Design review of a nanobody against universal stress protein UspA

A helical phenylalanine, lying against the nanobody's framework and CDR2, was the most distinctive residue of this site on UspA, a universal stress protein from Hyphomicrobiales. Every structure and outcome described here was computed, and none rests on a binding measurement.

Target sequence: MFRKILVPVDPGETDFAVHAIETAVGLARQSGGEVRLLAVTPVVGGYVTEFLPPDFEDQLESQTRDKLGALIQASGQPASHASVTTRIGSVYHEVVDEAAEWKADLIVVSSHRPSMATYLIGSNAAKIVRHAPCSVMVVRD

Starting nanobody: DVQLVESGGGLVQPGGSLRLSCAASESIASVFLLAWYRQGPGEQRELVAVIFLPNLAFYADSVKGRFTISRDNAKNMVYLLMSNLRPEDTAVYYCNRGPDYPWGQGTQVTVSS

Structure prediction before any mutation:
């Protein structure tokens, strides 16, 4: 049974994350397991960094954590079995690394491009399925 | 590619306000960074404001407290609300994802005494 479930969340498209989060919470209820939300942010390009204050990454992390915290709280997952985290880098690579480091036994991802009937999985989800250290569930809307 | 079209510029008096709009041809919901730039007469193009997902903004010192960048992902719009305008804010204003992306036509803002 799944006891450590990782859910990658795009903070710009949180509506698409709701089904994946609900699915993970439902599975975790069956096992008394944990759910962790992960947001991955890209490396900020050099043309912008000279413009930004030295602590901009801390500010971005804090805002992103707050957004993820609100999402998992709204899901009804008990706080003792819920966590959020952020990483900087490429989405697929950081999701796979977080799953390995946290020892996730399931990753629940959403299909980000559902409007094309024959198009099933976005490129990050496909890379996660191929390289994950654990089971992967793709939630379709 | 996302194409961005600027509008809302015009002639205003010092102390006045304008709201600039930037319409995107495609969804901006997954566009991590969007920015407003400006180029004054004989000047280099400069960053004015930047907004990151989910909703964190930063500003040039010269406009801090007077300008507000925002984004409406549902409408595919980026905005720059400019208040307490000064003659030195006179420029063509551009919306873009970064300097490596194609620039739009821009929108002229003229602040005249």
């Amino acid at each position: 049974m799944f006891r450590k479930i990782l859910v990658p969340v795009d903070p710009g498209e949180t509506d698409f994350a709701v089904h994946a989060i609900e699915t993970a919470v439902g599975l975790a209820r069956q096992s008394g397991g944990e759910v962790r939300l992960l947001a991955v942010t890209p490396v900020v390009g050099g043309y912008v960094t000279e413009f930004l204050p030295p602590d901009f990454e801390d500010q971005l992390e804090s805002q992103t954590r707050d957004k993820l915290g609100a999402l998992i709280q709204a899901s009804g997952q008990p706080a003792s079995h819920a966590s959020v985290t952020t990483r900087i880098g490429s989405v697929y690579h950081e999701v796979v690394d977080e799953a390995a480091e946290w020892k996730a036994d399931l990753i629940v991802v959403s299909s980000h491009r559902p409007s094309m009937a024959t198009y099933l999985i976005g490129s990050n989800a496909a890379k996660i399925v191929r390289h994950a250290p654990c089971s992967v569930m793709v939630v379709r809307d | 590619d996302v194409q961005l079209v600027e509008s809302g510029g015009g002639l205003v008096q010092p102390g006045g306000s304008l709201r600039l709009s930037c319409a995107a041809s495609e969804s901006i919901a997954s566009v991590f960074l969007l920015a407003w730039y400006r180029q004054g007469p004989g000047e280099q193009r400069e960053l004015v404001a930047v907004i990151f997902l989910p909703n964190l903004a930063f500003y040039a010192d010269s406009v801090k407290g007077r300008f507000t960048i925002s984004r409406d992902n549902a409408k595919n719009m980026v905005y720059l609300l400019m208040s307490n305008l000064r003659p030195e804010d006179t420029a063509v204003y551009y919306c873009n994802r970064g300097p490596d992306y194609p620039w739009g036509q821009g929108t002229q803002v003229t602040v005249s005494s």

Residues are numbered sequentially along each chain, not by an antibody scheme. The phenylalanine was target Phe51, which met binder Leu47, Val50 and Ala60. From there CDR2 extended across target Val44 and Leu52 to the helix running from Phe56 to Lys67. CDR1 reached target Glu13, Thr41, Pro42, Val48 and Leu60, and CDR3 lay beside target Tyr47. Each step modified the working design, meaning the best one found up to that point.

1. Leu33Pro replaced a CDR1 leucine that rested on target Val48. The variant ranked lower than the starting design and was dropped. Proline only grazed target Tyr47, and nearby contacts shifted: binder Ser30 gained a backbone hydrogen bond to target Asp10, while binder Phe32 left target Leu60. The short ring probably could not cover the valine, and its constrained backbone may have altered the loop.

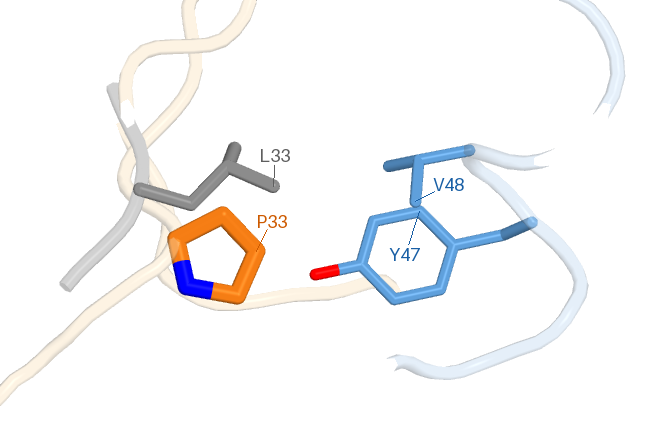
Leu33Pro is shown with the old side chain in gray, the new one in orange, and target Tyr47 and Val48 in blue. Only one of the repeated predictions is pictured each time, with dashes for its possible hydrogen bonds; the text goes by what most predictions agree on, which may be fewer bonds.

2. Leu53Gly removed a CDR2 side chain that lay against Gly12 in a target loop. This was predicted to diminish binding, so leucine stayed. Glycine held no steady contact, and neighbouring binder Pro54 came away from target Gln63. Lost surface contact and a looser CDR2 were both plausible causes.

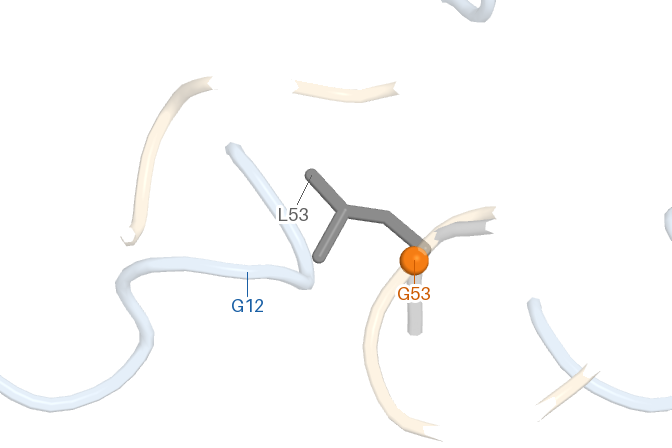
Leu53Gly is shown beside target Gly12.

3. Arg97Lys exchanged one positive side chain for another in CDR3, where arginine made a backbone hydrogen bond to target Tyr47. The ranking was essentially unchanged, and the working design kept arginine. Lysine preserved the same bond, as might be expected of a contact made through the main chain.

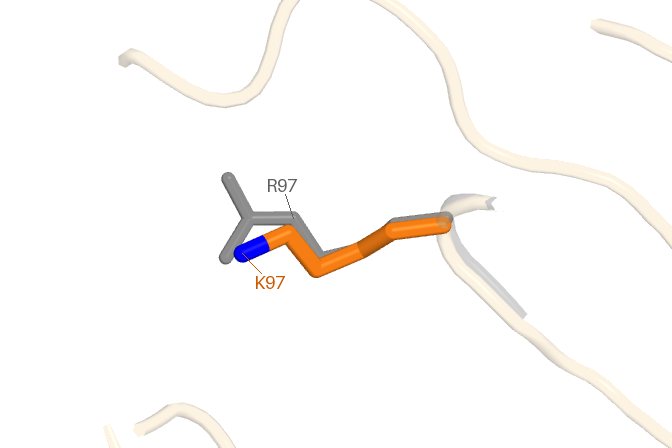
Arg97Lys is shown with no target residue near enough to be drawn.

4. Gly98Ile put a branched hydrophobic side chain on a CDR3 position that had only brushed target Tyr47. It was superior by the score and became the working design. Isoleucine settled against target Val48, while binder Leu47 gained contact with target Tyr47 and binder Phe52 with target Phe56 and Leu60. Binder Arg97 and Pro99 lost their contacts with Tyr47, but the added nonpolar packing apparently outweighed that.

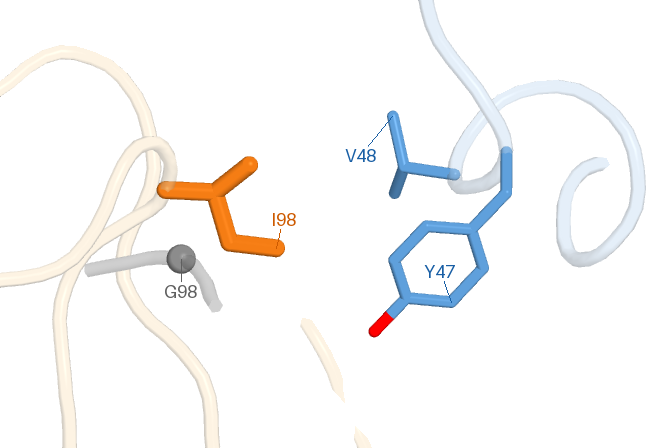
Gly98Ile is shown with target Tyr47 and Val48.

5. Phe58Trp enlarged a CDR2 ring that sat among target Leu52, Pro53, Phe56 and Gln59. The result ranked lower and was set aside. The nanobody adopted a different pose, in which tryptophan reached target Leu60 and hydrogen-bonded to Gln59 but no longer touched Leu52. The shift suggested that the larger ring did not fit the space phenylalanine had occupied.

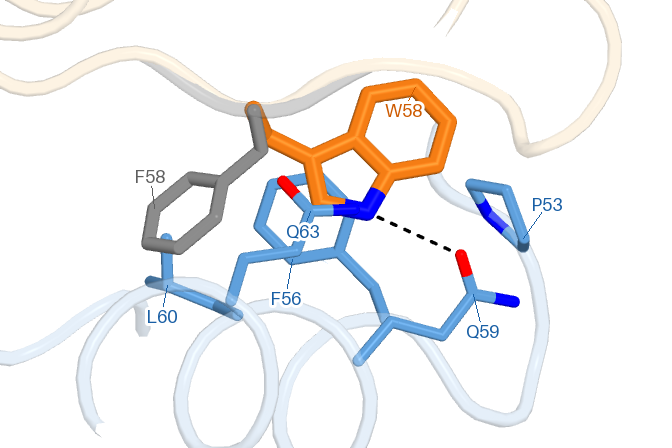
Phe58Trp is shown with the old binder laid onto the new pose, near target Pro53, Phe56, Gln59, Leu60 and Gln63.

6. Phe32Met and Asn55Gln were made together. In CDR1, Phe32 had covered target Thr41, Pro42, Val44 and Leu60, and in CDR2, Asn55 had made a backbone hydrogen bond to target Gln63. The pair was predicted to diminish binding greatly, and neither change was kept. Methionine retained the ring's partners except Val44. Glutamine found no stable contact, and binder Leu56 also lost its backbone hydrogen bond to Gln63. Either the missing ring or the disturbed contact with the helix could have been responsible, since neither change was tried alone.

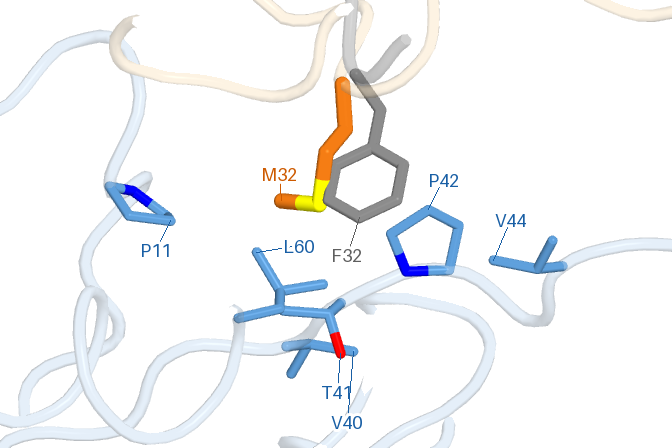
Phe32Met is shown with target Pro11, Val40, Thr41, Pro42, Val44 and Leu60.

7. Leu53Asp placed a negative charge where the CDR2 leucine touched target Gly12. The variant ranked about level with the working design and was not adopted. Aspartate formed a salt bridge with target Lys67 and a hydrogen bond to target Gln63. However, binder Pro54 lost its packing against those residues, and binder Phe52 left target Val44. The polar gains seemed to be offset by the lost packing.

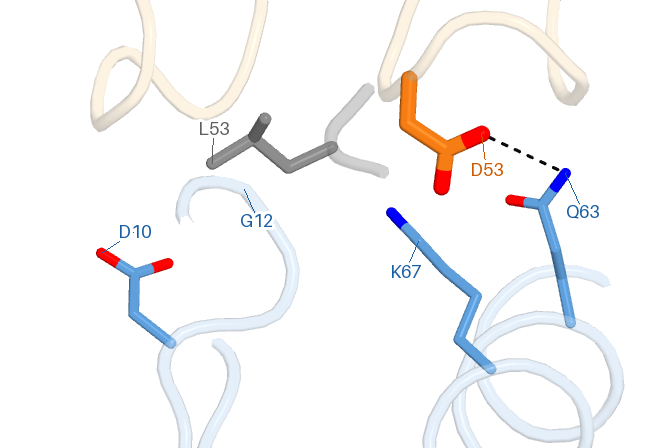
Leu53Asp is shown among target Asp10, Gly12, Gln63 and Lys67.

8. Leu56Gly stripped the side chain from a CDR2 residue that lay on target Gln59 and Leu60 and made a backbone hydrogen bond to target Gln63. It ranked far lower and was discarded. The nanobody could no longer be placed reliably on the target, so no new contacts could be read. The leucine had probably helped to seat CDR2 on the helix.

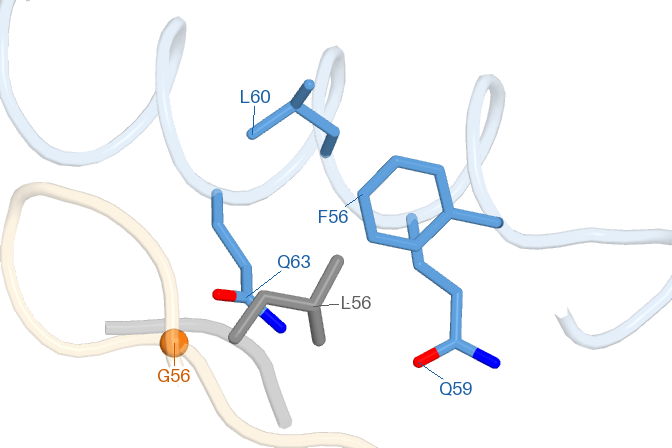
Leu56Gly is shown with target Phe56, Gln59, Leu60 and Gln63.

9. Leu56Arg put a long, charged side chain in place of the same leucine, next to target Gln59, Leu60 and Gln63. By the score it was far inferior, and leucine again remained. This model also gave no dependable pose. Taken with the glycine result, it suggested that bulk alone was insufficient and that the surface around target Leu60 called for a nonpolar partner.

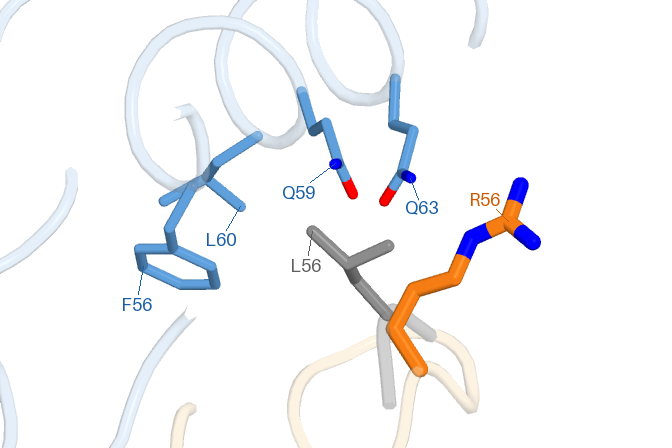
Leu56Arg is shown with target Phe56, Gln59, Leu60 and Gln63.

10. Phe32Trp and Pro54Ile altered CDR1 and CDR2 at once. The phenylalanine had touched target Thr41, Pro42, Val44 and Leu60, and the proline target Gln63 and Lys67. Together the changes were predicted to boost binding, and both entered the working design. Tryptophan lay over target Pro11, Thr41 and Pro42, while isoleucine fitted among target Pro11, Leu60, Gln63 and Thr64. Binder Leu33 picked up target Val44, and binder Leu56 now packed against Gln63, although the backbone hydrogen bonds from binder Asn55 and Leu56 disappeared. Fuller nonpolar contact between the Pro11 loop and the helix was the likely benefit, but it could not be assigned to either change.

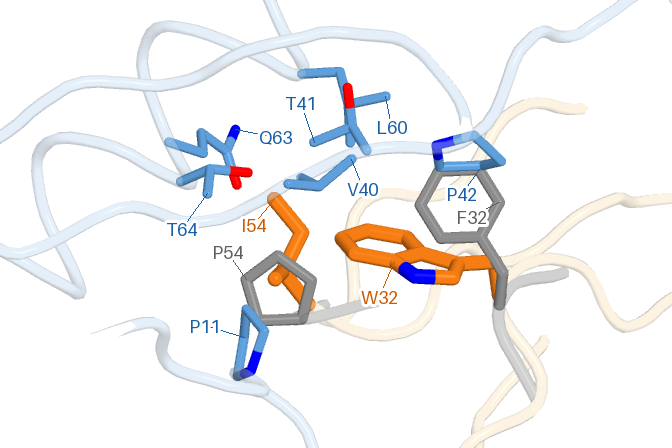
Phe32Trp and Pro54Ile are shown with target Pro11, Val40, Thr41, Pro42, Leu60, Gln63 and Thr64.

11. Phe58Ser substituted a small polar residue for the CDR2 ring that met target Leu52, Pro53, Phe56 and Gln59. The design ranked much lower, and the change went no further. Serine touched target Phe51 and hydrogen-bonded to its backbone, but held none of the ring's contacts. Binder Leu33, Leu47 and Phe52 also lost some packing. The new hydrogen bond was presumably poor compensation for uncovering a hydrophobic patch.

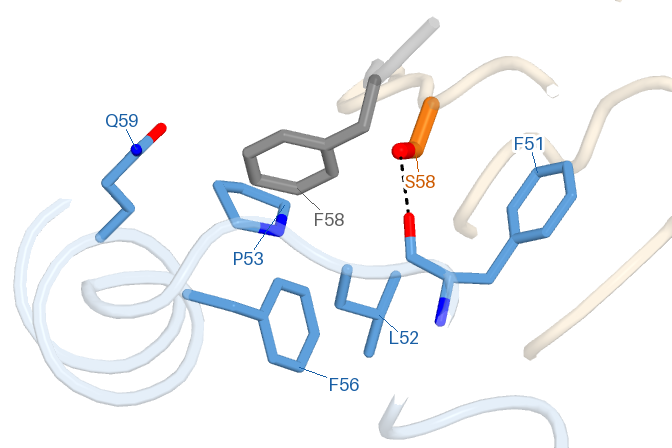
Phe58Ser is shown near target Phe51, Leu52, Pro53, Phe56 and Gln59.

12. Leu53Arg brought a positive charge to the CDR2 position beside target Gly12. This variant ranked higher and was carried forward. Arginine kept the Gly12 contact and added a salt bridge with target Asp10, although binder Phe52 slipped off target Phe56. Its long aliphatic stem probably stood in for leucine while its tip paired with the acidic loop, a combination that neither glycine nor aspartate had offered.

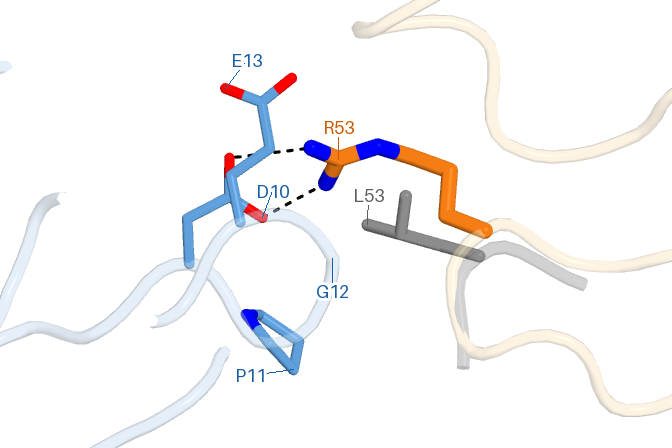
Leu53Arg is shown with target Asp10, Pro11, Gly12 and Glu13.

13. Phe52Val and Leu56Ala shortened two CDR2 side chains. The phenylalanine had spanned target Val44, Leu52 and Leu60, and the leucine had lain along target Gln59, Leu60 and Gln63. The combination was predicted to diminish binding sharply and was rejected. Valine reached only target Phe56, and alanine scarcely met Gln63. Binder Leu33 also lost target Val48, and binder Phe58 lost Gln59. The smaller residues likely left the centre of the interface underfilled, though their separate shares were unknown.

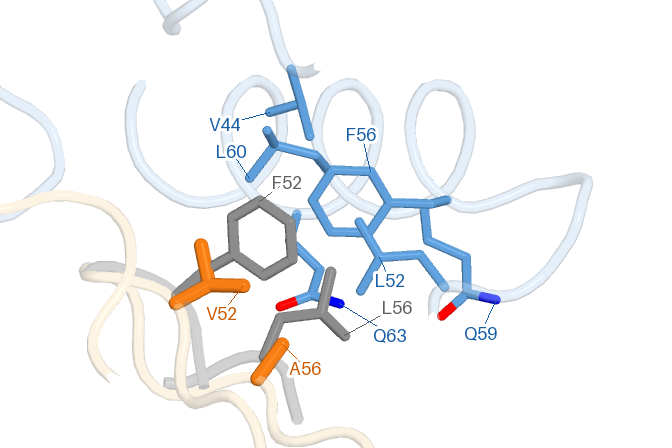
Phe52Val and Leu56Ala are shown with target Val44, Leu52, Phe56, Gln59, Leu60 and Gln63.

14. Phe52Asp set a carboxylate in place of the CDR2 ring that contacted target Val44, Leu52 and Leu60. The outcome was far inferior by the score, leaving the working design as it was. Aspartate made only glancing contact with target Phe56 and Leu60, and binder Leu47 parted from target Val48. The cost probably came both from losing the ring's packing and from placing a charge in nonpolar surroundings.

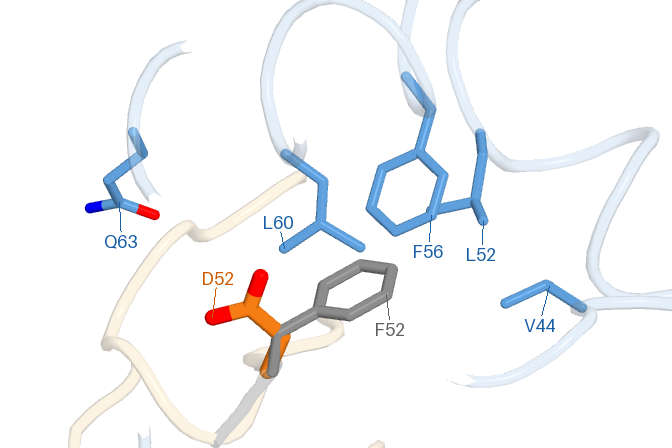
Phe52Asp is shown among target Val44, Leu52, Phe56, Leu60 and Gln63.

15. Phe58Met swapped the CDR2 ring on target Leu52, Pro53, Phe56 and Gln59 for a flexible nonpolar chain. It ranked lower, so phenylalanine was retained. Methionine touched the same residues, so its own contacts did not explain the drop. Elsewhere, binder Arg53 gained a salt bridge with target Glu13, while binder Leu33 lost target Val48 and binder Phe52 lost target Val44. A rigid, flat ring may have supported the surrounding packing better.

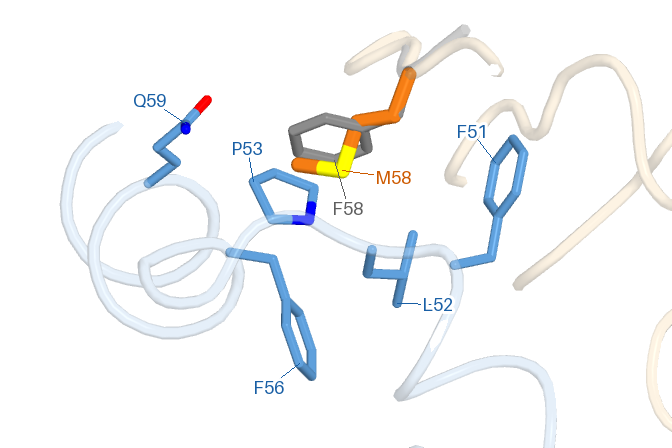
Phe58Met is shown near target Phe51, Leu52, Pro53, Phe56 and Gln59.

The best design overall came from step 12 and carried Phe32Trp, Leu53Arg, Pro54Ile and Gly98Ile. It ranked far higher than the starting nanobody, and its interface was predicted with confidence.

Final nanobody: DVQLVESGGGLVQPGGSLRLSCAASESIASVWLLAWYRQGPGEQRELVAVIFRINLAFYADSVKGRFTISRDNAKNMVYLLMSNLRPEDTAVYYCNRIPDYPWGQGTQVTVSS

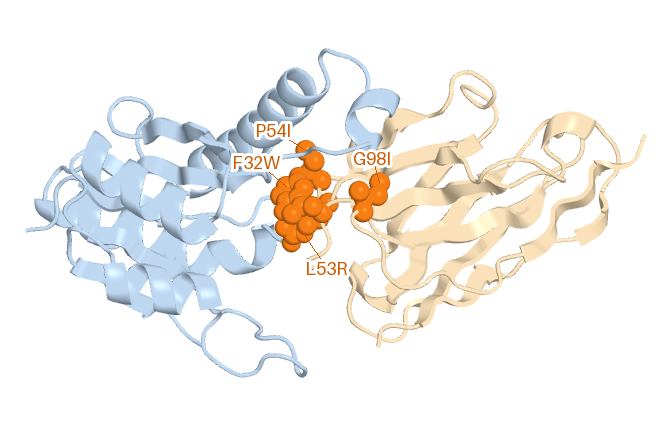
The whole final complex is shown with the target in pale blue, the binder in pale orange, and the side chains that differ from the start as orange spheres.

Against this target, the predictions favored a hydrophobic core in the binder's CDR2. Phe52 covered target Val44, Leu52 and Leu60, Leu56 lay along the helix at target Gln59, Leu60 and Gln63, and Phe58 occupied the patch around target Pro53 and Phe56. Shape appeared to matter at binder position 58, where phenylalanine outranked the larger tryptophan, the flexible methionine and, by a wide margin, serine.

Around that core, they favored aliphatic side chains at binder positions 33 and 98 against target Val48, along with Trp32 and Ile54, tested only as a pair, against target Pro11. At binder position 53, arginine ranked highest, touching target Gly12 and pairing with target Asp10. In the final model, binder Leu47, Val50 and Ala60 still met target Phe51, and binder Tyr37 and Asp100 hydrogen-bonded to target Tyr47, but these positions were never varied.

The predictions disfavored small or charged replacements in the core, proline at binder position 33, glycine at 53, and the combination of Met32 with Gln55. New hydrogen bonds and salt bridges brought no net gain where they displaced packing, so the favored place for a charge was beside the acidic target loop, on a side chain long enough to keep the existing contact.